The target is a CSD domain-containing protein from an uncultured Caudovirales phage.

Its sequence: MSDLEVYSGEVVWFHVEYGYGFITWQKDGVDQPDMFAHFSDIVLEGFKLLKAGQQVTFSLGTNNEGRPKATDIRIVG

The starting binder: SSIFERLIDAIMAQFEEDIAKAKTLREAREVFLTANAAMEELLDNMKREGASPEAFAKHKRENFRMVMLYSDRYFEIARQ

Predicted structure:
Amino acid sequence: MSDLEVYSGEVVWFHVEYGYGFITWQKDGVDQPDMFAHFSDIVLEGFKLLKAGQQVTFSLGTNNEGRPKATDIRIVG
Amino acid sequence: SSIFERLIDAIMAQFEEDIAKAKTLREAREVFLTANAAMEELLDNMKREGASPEAFAKHKRENFRMVMLYSDRYFEIARQ
Repeated sequence: MSDLEVYSGEVVWFHVEYGYGFITWQKDGVDQPDMFAHFSDIVLEGFKLLKAGQQVTFSLGTNNEGRPKATDIRIVG
Repeated sequence: SSIFERLIDAIMAQFEEDIAKAKTLREAREVFLTANAAMEELLDNMKREGASPEAFAKHKRENFRMVMLYSDRYFEIARQ
């Protein structure tokens, strides 16, 4: 799909101090490489961080170096 | 270099060896989580013991390098 799609995932790990981590996720039921998550991409007012085990939604993006990352990350559970 | 800097080097050396040998996504994640736990425990100890600014800078730099090596290896495995 070439359009922005929203995926569901679970936070594997997040470094609170450094502000990055990984989300495990599937695409069409197929396990994908863990997706990099940075605190600046979290859609949350106030303190932006994730915790292992949190359920999230996100879209796919790339950073300035062309590496895959999660965008518009929202905590669901 | 301080004891903390040498411990960072030891953790990273072990990680680099283990991640290169990982053949599945599950193996790569387990290797990463093990090294990550060691790095986080070391950071907590550095804070408790008052490590130097140089040791903290090294920890931050090497932790990011660990994450990028994991990400690169993960994608290599997924392509196979």

Every structure here is computed, and every effect comes from a prediction model's assessment of the interface, with nothing measured.

Our first variant puts serine in place of Lys47 and methionine in place of Phe64. In the starting binder, the lysine on helix 2 forms a salt bridge with target Glu17, while the phenylalanine on helix 3 lies against target Tyr20 and Phe36. The pair is predicted to impair binding, so the start remains our reference, the best design so far. The variant cannot be placed reliably on the target, and losing either the charge or the ring could be responsible.

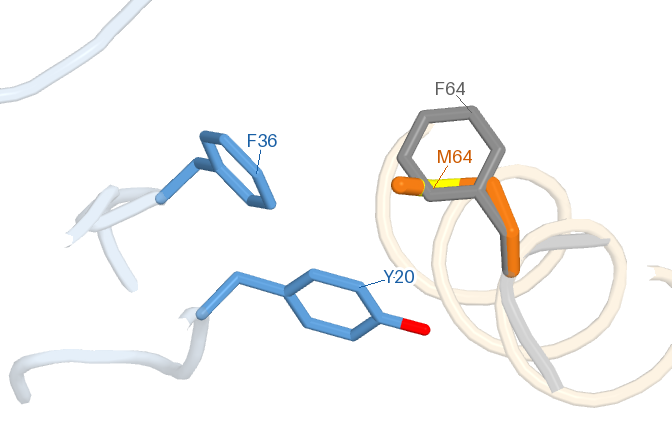
Methionine in place of Phe64 near target Tyr20 and Phe36, with the old side chain gray, the new one orange and target residues blue. The close-ups each come from a single predicted structure, whose polar contacts are dashed; the description keeps to bonds found in a majority of the models.

Next come asparagine in place of Arg29, methionine in place of Phe32 and tyrosine in place of Phe75. The arginine touches target Val12, hydrogen-bonds to Thr24 and pairs with Asp34. Phe32 rests on target Trp13 and Phe22, and Phe75 on target Pro33 and Pro68. This variant underperforms in silico. With no trustworthy arrangement of the complex, we cannot divide the blame.

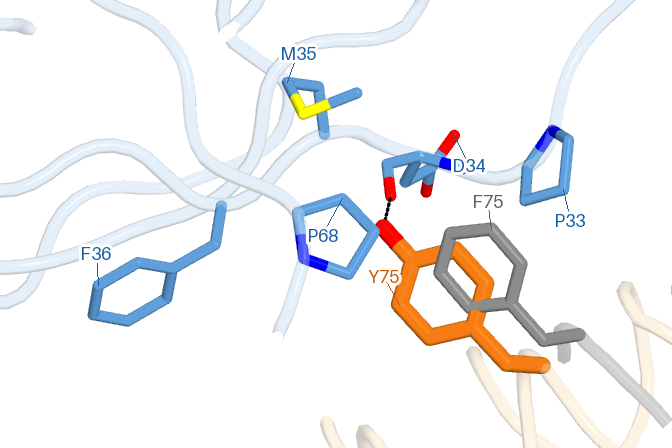
Tyrosine in place of Phe75, with target Pro33, Phe36 and Pro68.

Now take tryptophan in place of Arg29, tyrosine in place of Leu43 and isoleucine in place of Asn63. Arg29 has the contacts we just saw, Leu43 only grazes target His15, Glu17 and Tyr18, and Asn63 meets target Tyr18 and hydrogen-bonds to Tyr20. The modelled interface deteriorates, and the binder's position is uncertain. Trading polar contacts for bulk may be the cost.

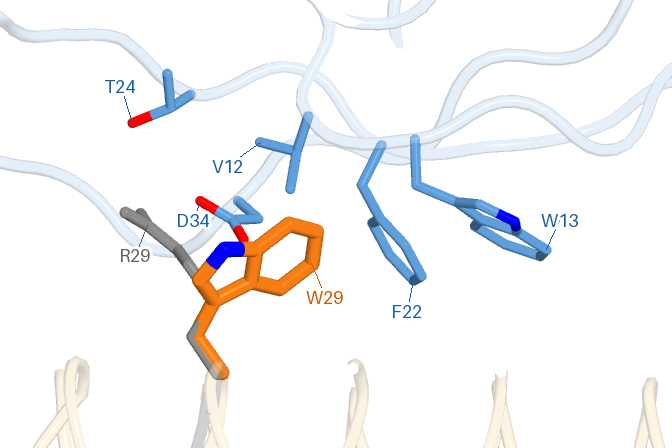
Tryptophan in place of Arg29, overlaid on the reference pose near target Val12, Thr24 and Asp34.

Consider alanine in place of both Asn36 and Val67, with tyrosine in place of Phe75. Asn36 touches and hydrogen-bonds to target Trp13, Val67 sits among target Trp13, Tyr20, Phe22 and Phe36, and Phe75 covers the target prolines. This variant is predicted to bind far more tightly and becomes the reference.

Ala36 still meets target Trp13, Ala67 keeps Tyr20 and Phe22, and Tyr75 keeps the prolines. Binder Leu33 now reaches target Val12 and Trp13, and binder Asn63 gains a backbone hydrogen bond with Tyr20. Smaller side chains may let the helices settle closer to the aromatic surface, though no substitution is tested alone.

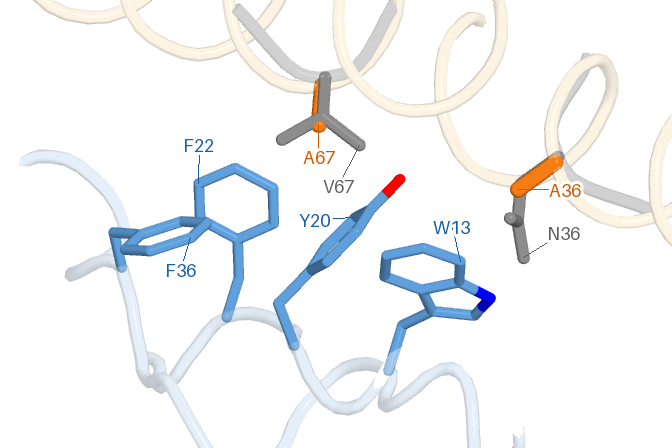
Alanine in place of Val67 and of Asn36, with target Trp13, Tyr20, Phe22 and Phe36.

On that background we have tyrosine in place of Leu33 and methionine in place of Asn63. The leucine contacts target Val12 and Trp13, the asparagine target Tyr18 and Tyr20. The result is predicted to bind more weakly. Tyr33 adds a hydrogen bond to target Asp34, and Met63 reaches Trp13 while giving up the side-chain bond to Tyr20. Meanwhile binder Arg29 loses target Val12 and Thr24, so the tyrosine may be crowding its neighbor.

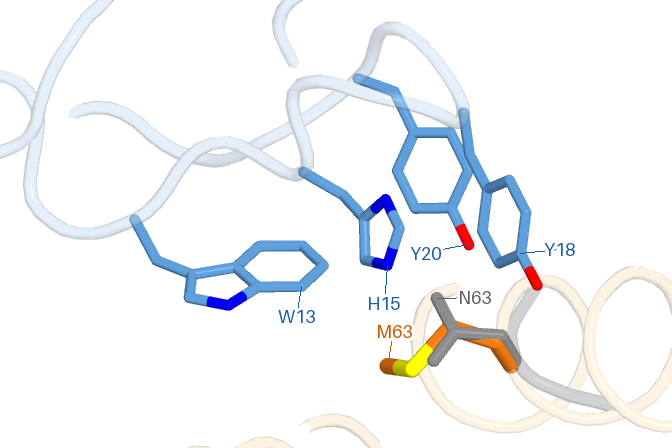
Methionine in place of Asn63, among target Trp13, His15, Tyr18 and Tyr20.

What about phenylalanine in place of Asn63, with glutamine in place of Tyr74? The asparagine sits by target Tyr18 and Tyr20, and the tyrosine lies on target Pro33 and Asp34. The modelled interface improves, and both substitutions are carried forward.

Phe63 contacts target Trp13, His15 and Tyr18, while Gln74 keeps the tyrosine's partners and hydrogen-bonds to the Asp34 backbone. Binder Leu25 settles onto the target loop from Asp31 to Pro33, although binder Lys60 loses a backbone bond with Tyr18. Fuller aromatic packing and a closer fit to the loop could both contribute.

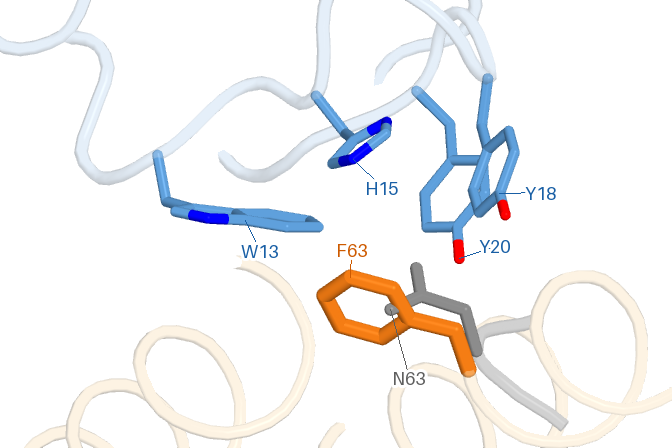
Phenylalanine in place of Asn63, among target Trp13, His15, Tyr18 and Tyr20.

The same positions change again, with methionine in place of Phe63, at the target's aromatic cluster, and serine in place of Gln74, at target Pro33 and Asp34. Predicted binding is about the same, and the reference stays. Met63 loses target His15 and Ser74 retains only Pro33, which suggests that neither the histidine contact nor the glutamine's hydrogen bond is essential.

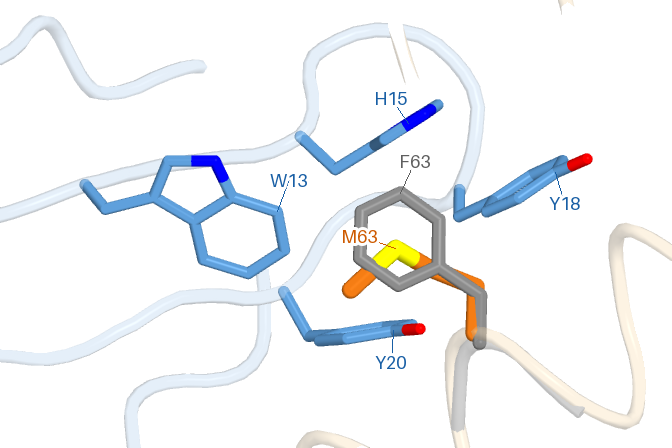
Methionine in place of Phe63, with target Trp13, His15, Tyr18 and Tyr20.

Next we have glutamate in place of Arg29, phenylalanine in place of Tyr70 and methionine in place of Tyr75. Target Asp34 takes a salt bridge from Arg29 and a hydrogen bond from Tyr70, which also touches target Phe22. Tyr75 lies on the target prolines. In silico the variant roughly matches the reference and is not kept.

Those polar bonds vanish, and Glu29 even brings a like charge near Asp34. But the packing survives at each position, and binder Met68 gains a backbone hydrogen bond with target Arg67. Perhaps packing matters more here than charge pairing.

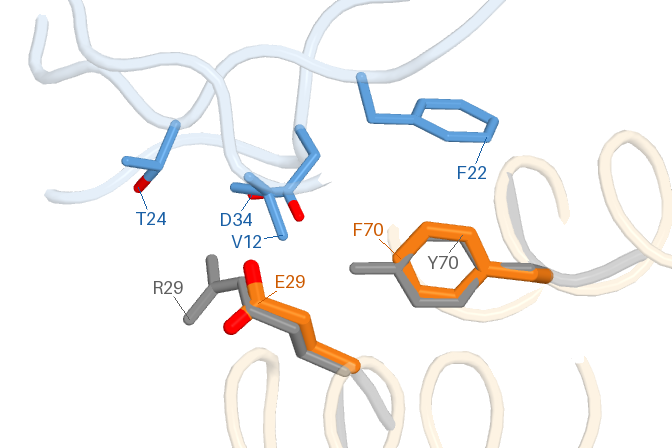
Glutamate in place of Arg29 and phenylalanine in place of Tyr70, with target Val12, Phe22, Thr24 and Asp34.

Now put aspartate in place of Ala36, which touches target Trp13, and phenylalanine in place of Ala67, which touches target Tyr20 and Phe22. This is predicted to impair binding severely. Yet Asp36 hydrogen-bonds to Trp13, and Phe67 spreads across target Trp13, Tyr20, Gly21, Phe22 and Phe36.

Look at the rest of the binder: Glu40 shifts its hydrogen bond from target Trp13 to His15, Phe63 loses its backbone bond with Tyr20, and Leu25 leaves Pro33. Burying a charge, adding bulk, or doing both at once probably disturbs the fit.

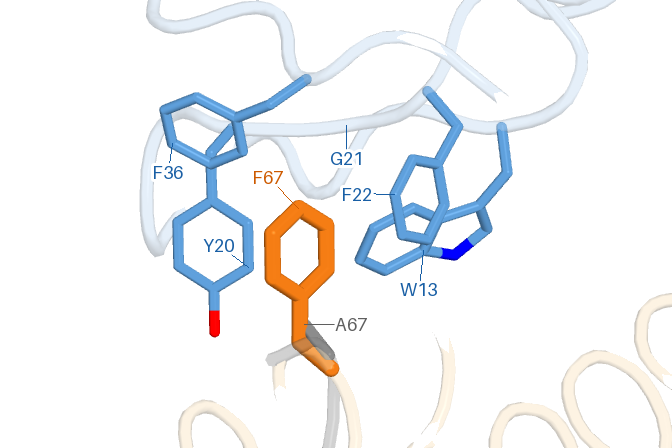
Phenylalanine in place of Ala67, with target Trp13, Tyr20, Gly21, Phe22 and Phe36.

The next variant has arginine in place of Leu25, which lies along target Asp31, Gln32 and Pro33, and proline in place of Asp72, which forms a salt bridge with target Arg67. It underperforms in silico. Arg25 keeps Pro33 and bonds to the Asp31 backbone, but Pro72 hardly reaches Arg67. Binder Met68 and Ala78 also lose packing against target Arg67 and Pro33, respectively. Besides removing the salt bridge, a proline within helix 3 may distort it.

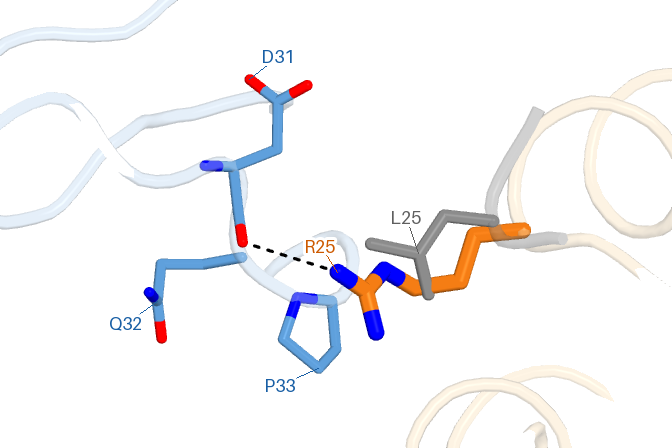
Arginine in place of Leu25, beside target Asp31, Gln32 and Pro33.

Then come tyrosine in place of Phe64, against target Tyr20 and Phe36, and leucine in place of Tyr75, against target Pro33 and Pro68. The modelled interface is essentially unchanged, so the reference holds. Both new residues keep the old partners. Apparently position 64 has room for a hydroxyl, and the prolines accept an aliphatic neighbor as readily as a ring.

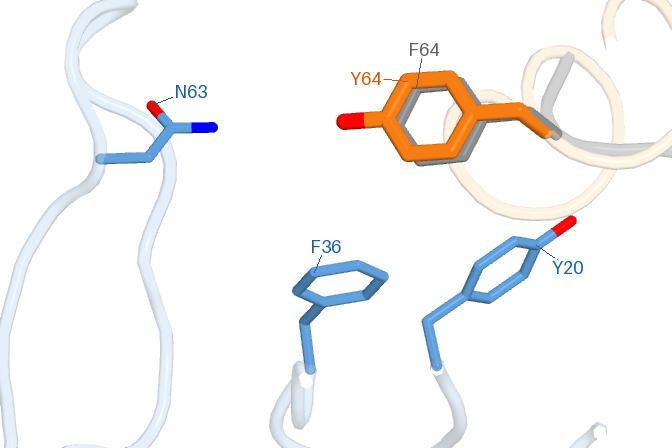
Tyrosine in place of Phe64, with the target's Tyr20, Phe36 and Asn63.

Take serine in place of Glu40 and leucine in place of Phe63. The glutamate hydrogen-bonds to target Trp13 and touches His15, and the phenylalanine contacts both of these and Tyr18. Predicted binding stays level, and neither substitution is adopted. Ser40 makes no lasting contact, while Leu63 preserves those of the ring, so the glutamate's bond looks dispensable.

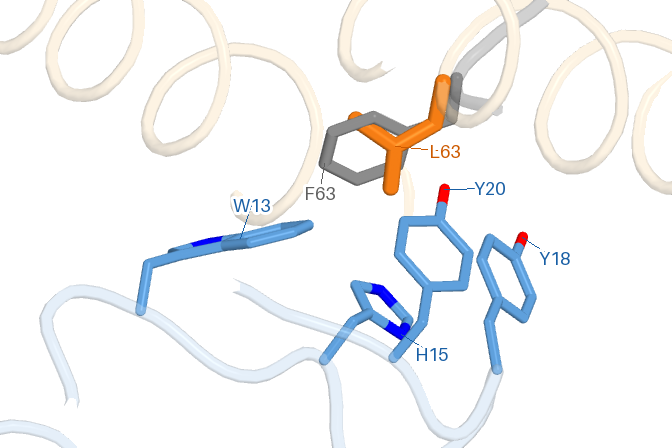
Leucine in place of Phe63, with target Trp13, His15, Tyr18 and Tyr20.

Now combine valine in place of Phe63, phenylalanine in place of Ala67 and asparagine in place of Gln74. The old residues at 63 and 67 share the target's aromatic face, and the glutamine holds target Pro33 and Asp34. The variant performs about as well in silico as the reference, which remains.

Val63 touches just target Tyr18 and Tyr20, Phe67 covers Trp13 and Tyr20 through Phe22, and Asn74 keeps the bond to the Asp34 backbone. So a ring at binder position 67 can be tolerated. The smaller valine may make room for it, or Asp36 may have been the main trouble earlier.

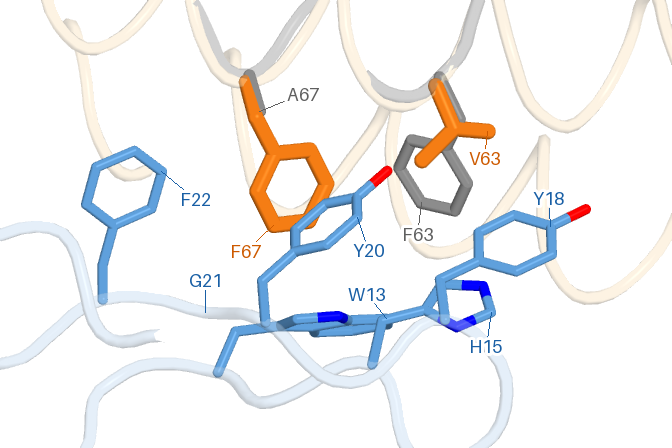
Valine in place of Phe63 and phenylalanine in place of Ala67, with target Trp13, Tyr18, Tyr20 and Phe22.

Here is lysine in place of Glu49, which has no stable contact with the target, and proline in place of Lys60, which leans on target Tyr18. The pair is predicted to improve binding and gives us a new reference. Lys49 still makes no stable contact and Pro60 leans on the same tyrosine, so the contacts do not explain the gain. An effect on helix shape or overall charge is possible.

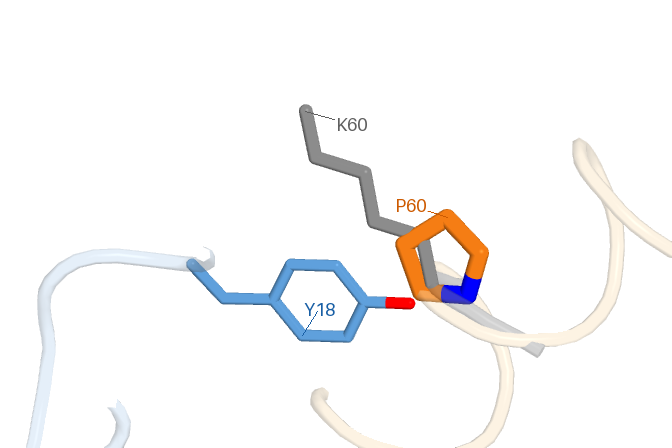
Proline in place of Lys60, beside target Tyr18.

From there, we take methionine in place of Leu33, on target Val12 and Trp13, and asparagine in place of Phe63, on target Trp13, His15 and Tyr18. The modelled interface fares about the same, and the reference is retained. Met33 keeps the leucine's partners. Asn63 gives up Trp13 and His15 but recovers its side-chain hydrogen bond to target Tyr20, which may compensate. That cautions us against crediting the earlier gain to Phe63 alone.

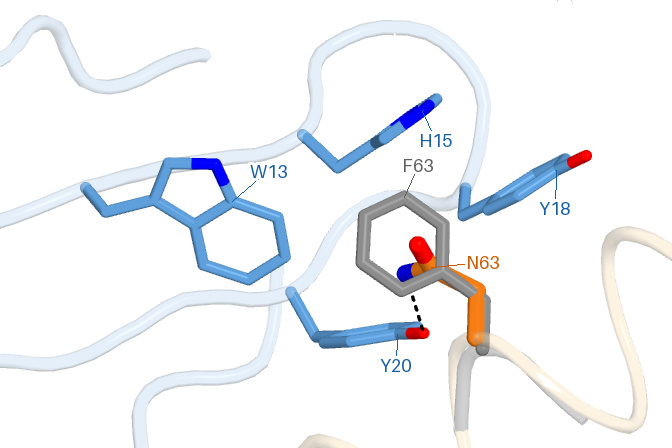
Asparagine in place of Phe63, with target Trp13, His15, Tyr18 and Tyr20.

Methionine in place of Leu33 appears again, now with isoleucine in place of Phe32. Both old residues touch target Trp13, with the leucine also on Val12 and the phenylalanine on Phe22. This variant is predicted to bind more weakly. Ile32 loses Phe22, and binder Met33, Ala36 and Glu40 all lose their hold on Trp13. Since the methionine was tolerated in other company, suspicion falls on the shorter, branched isoleucine.

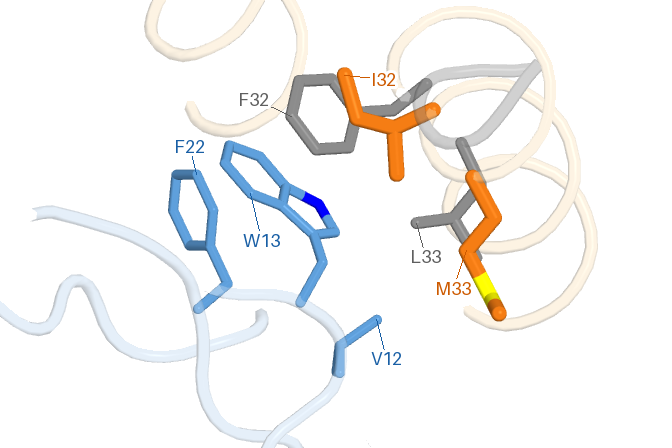
Methionine in place of Leu33 and isoleucine in place of Phe32, with target Val12, Trp13 and Phe22.

Consider tyrosine in place of Leu25 and aspartate in place of Gln74. Both old residues rest on one target loop, the leucine at Asp31 through Pro33 and the glutamine at Pro33 and Asp34. The modelled interface deteriorates sharply, leaving no dependable geometry to inspect. The acidic loop might repel the aspartate, or the tyrosine might not fit.

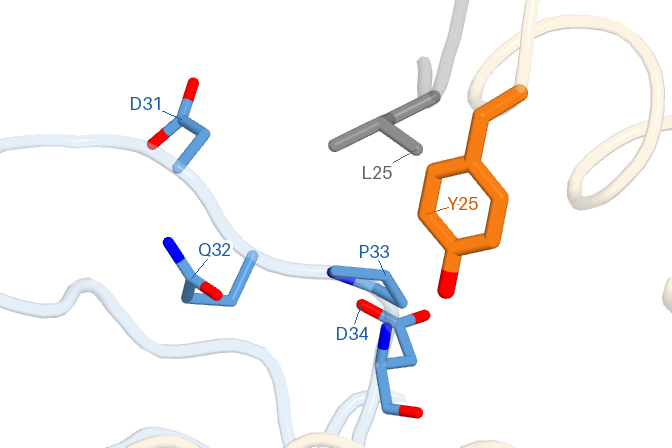
Tyrosine in place of Leu25, overlaid on the reference pose beside target Asp31, Gln32, Pro33 and Asp34.

The best design overall therefore carries Ala36, Lys49, Pro60, Phe63, Ala67, Gln74 and Tyr75. Its interface is modelled with confidence, and it is predicted to bind far more tightly than the start.

Its sequence: SSIFERLIDAIMAQFEEDIAKAKTLREAREVFLTAAAAMEELLDNMKRKGASPEAFAKHPREFFRMAMLYSDRQYEIARQ

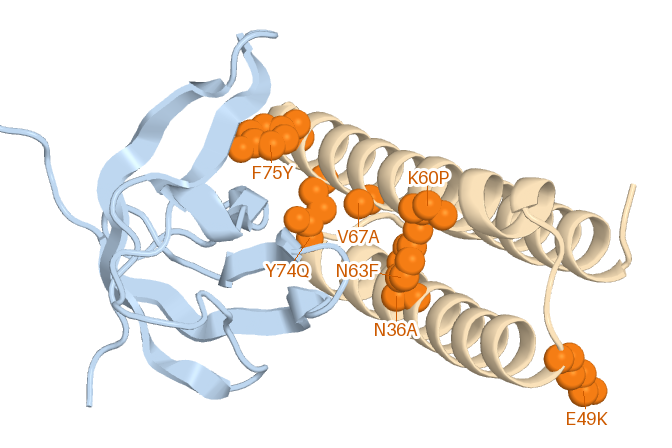
The final complex, with the target pale blue, the binder pale orange and side chains that differ from the start as orange spheres.

So what does this target want? The predictions favor close, mostly nonpolar packing over its Trp13, Tyr18, Tyr20, Phe22 and Phe36. On the binder, that means phenylalanine at 32, leucine or methionine at 33, a ring at 64, and alanines at 36 and 67, both part of the largest gain. Position 63 accepts several hydrophobic residues or asparagine, depending on its company. Proline at 60 and lysine at 49 are favored as a pair, for reasons unclear.

Along the target loop from Asp31 to Asp34, the predictions favor leucine at binder position 25 and a neutral polar residue at 74, with tyrosine, leucine or methionine at 75 to cover the target prolines. The polar bonds from binder positions 29, 40 and 70 seem negotiable. The things to avoid, each seen only alongside other substitutions, are aspartate at 36 with bulk at 67, tyrosine at 25 with aspartate at 74, tyrosine at 33, proline at 72, and loss of the ring at 32.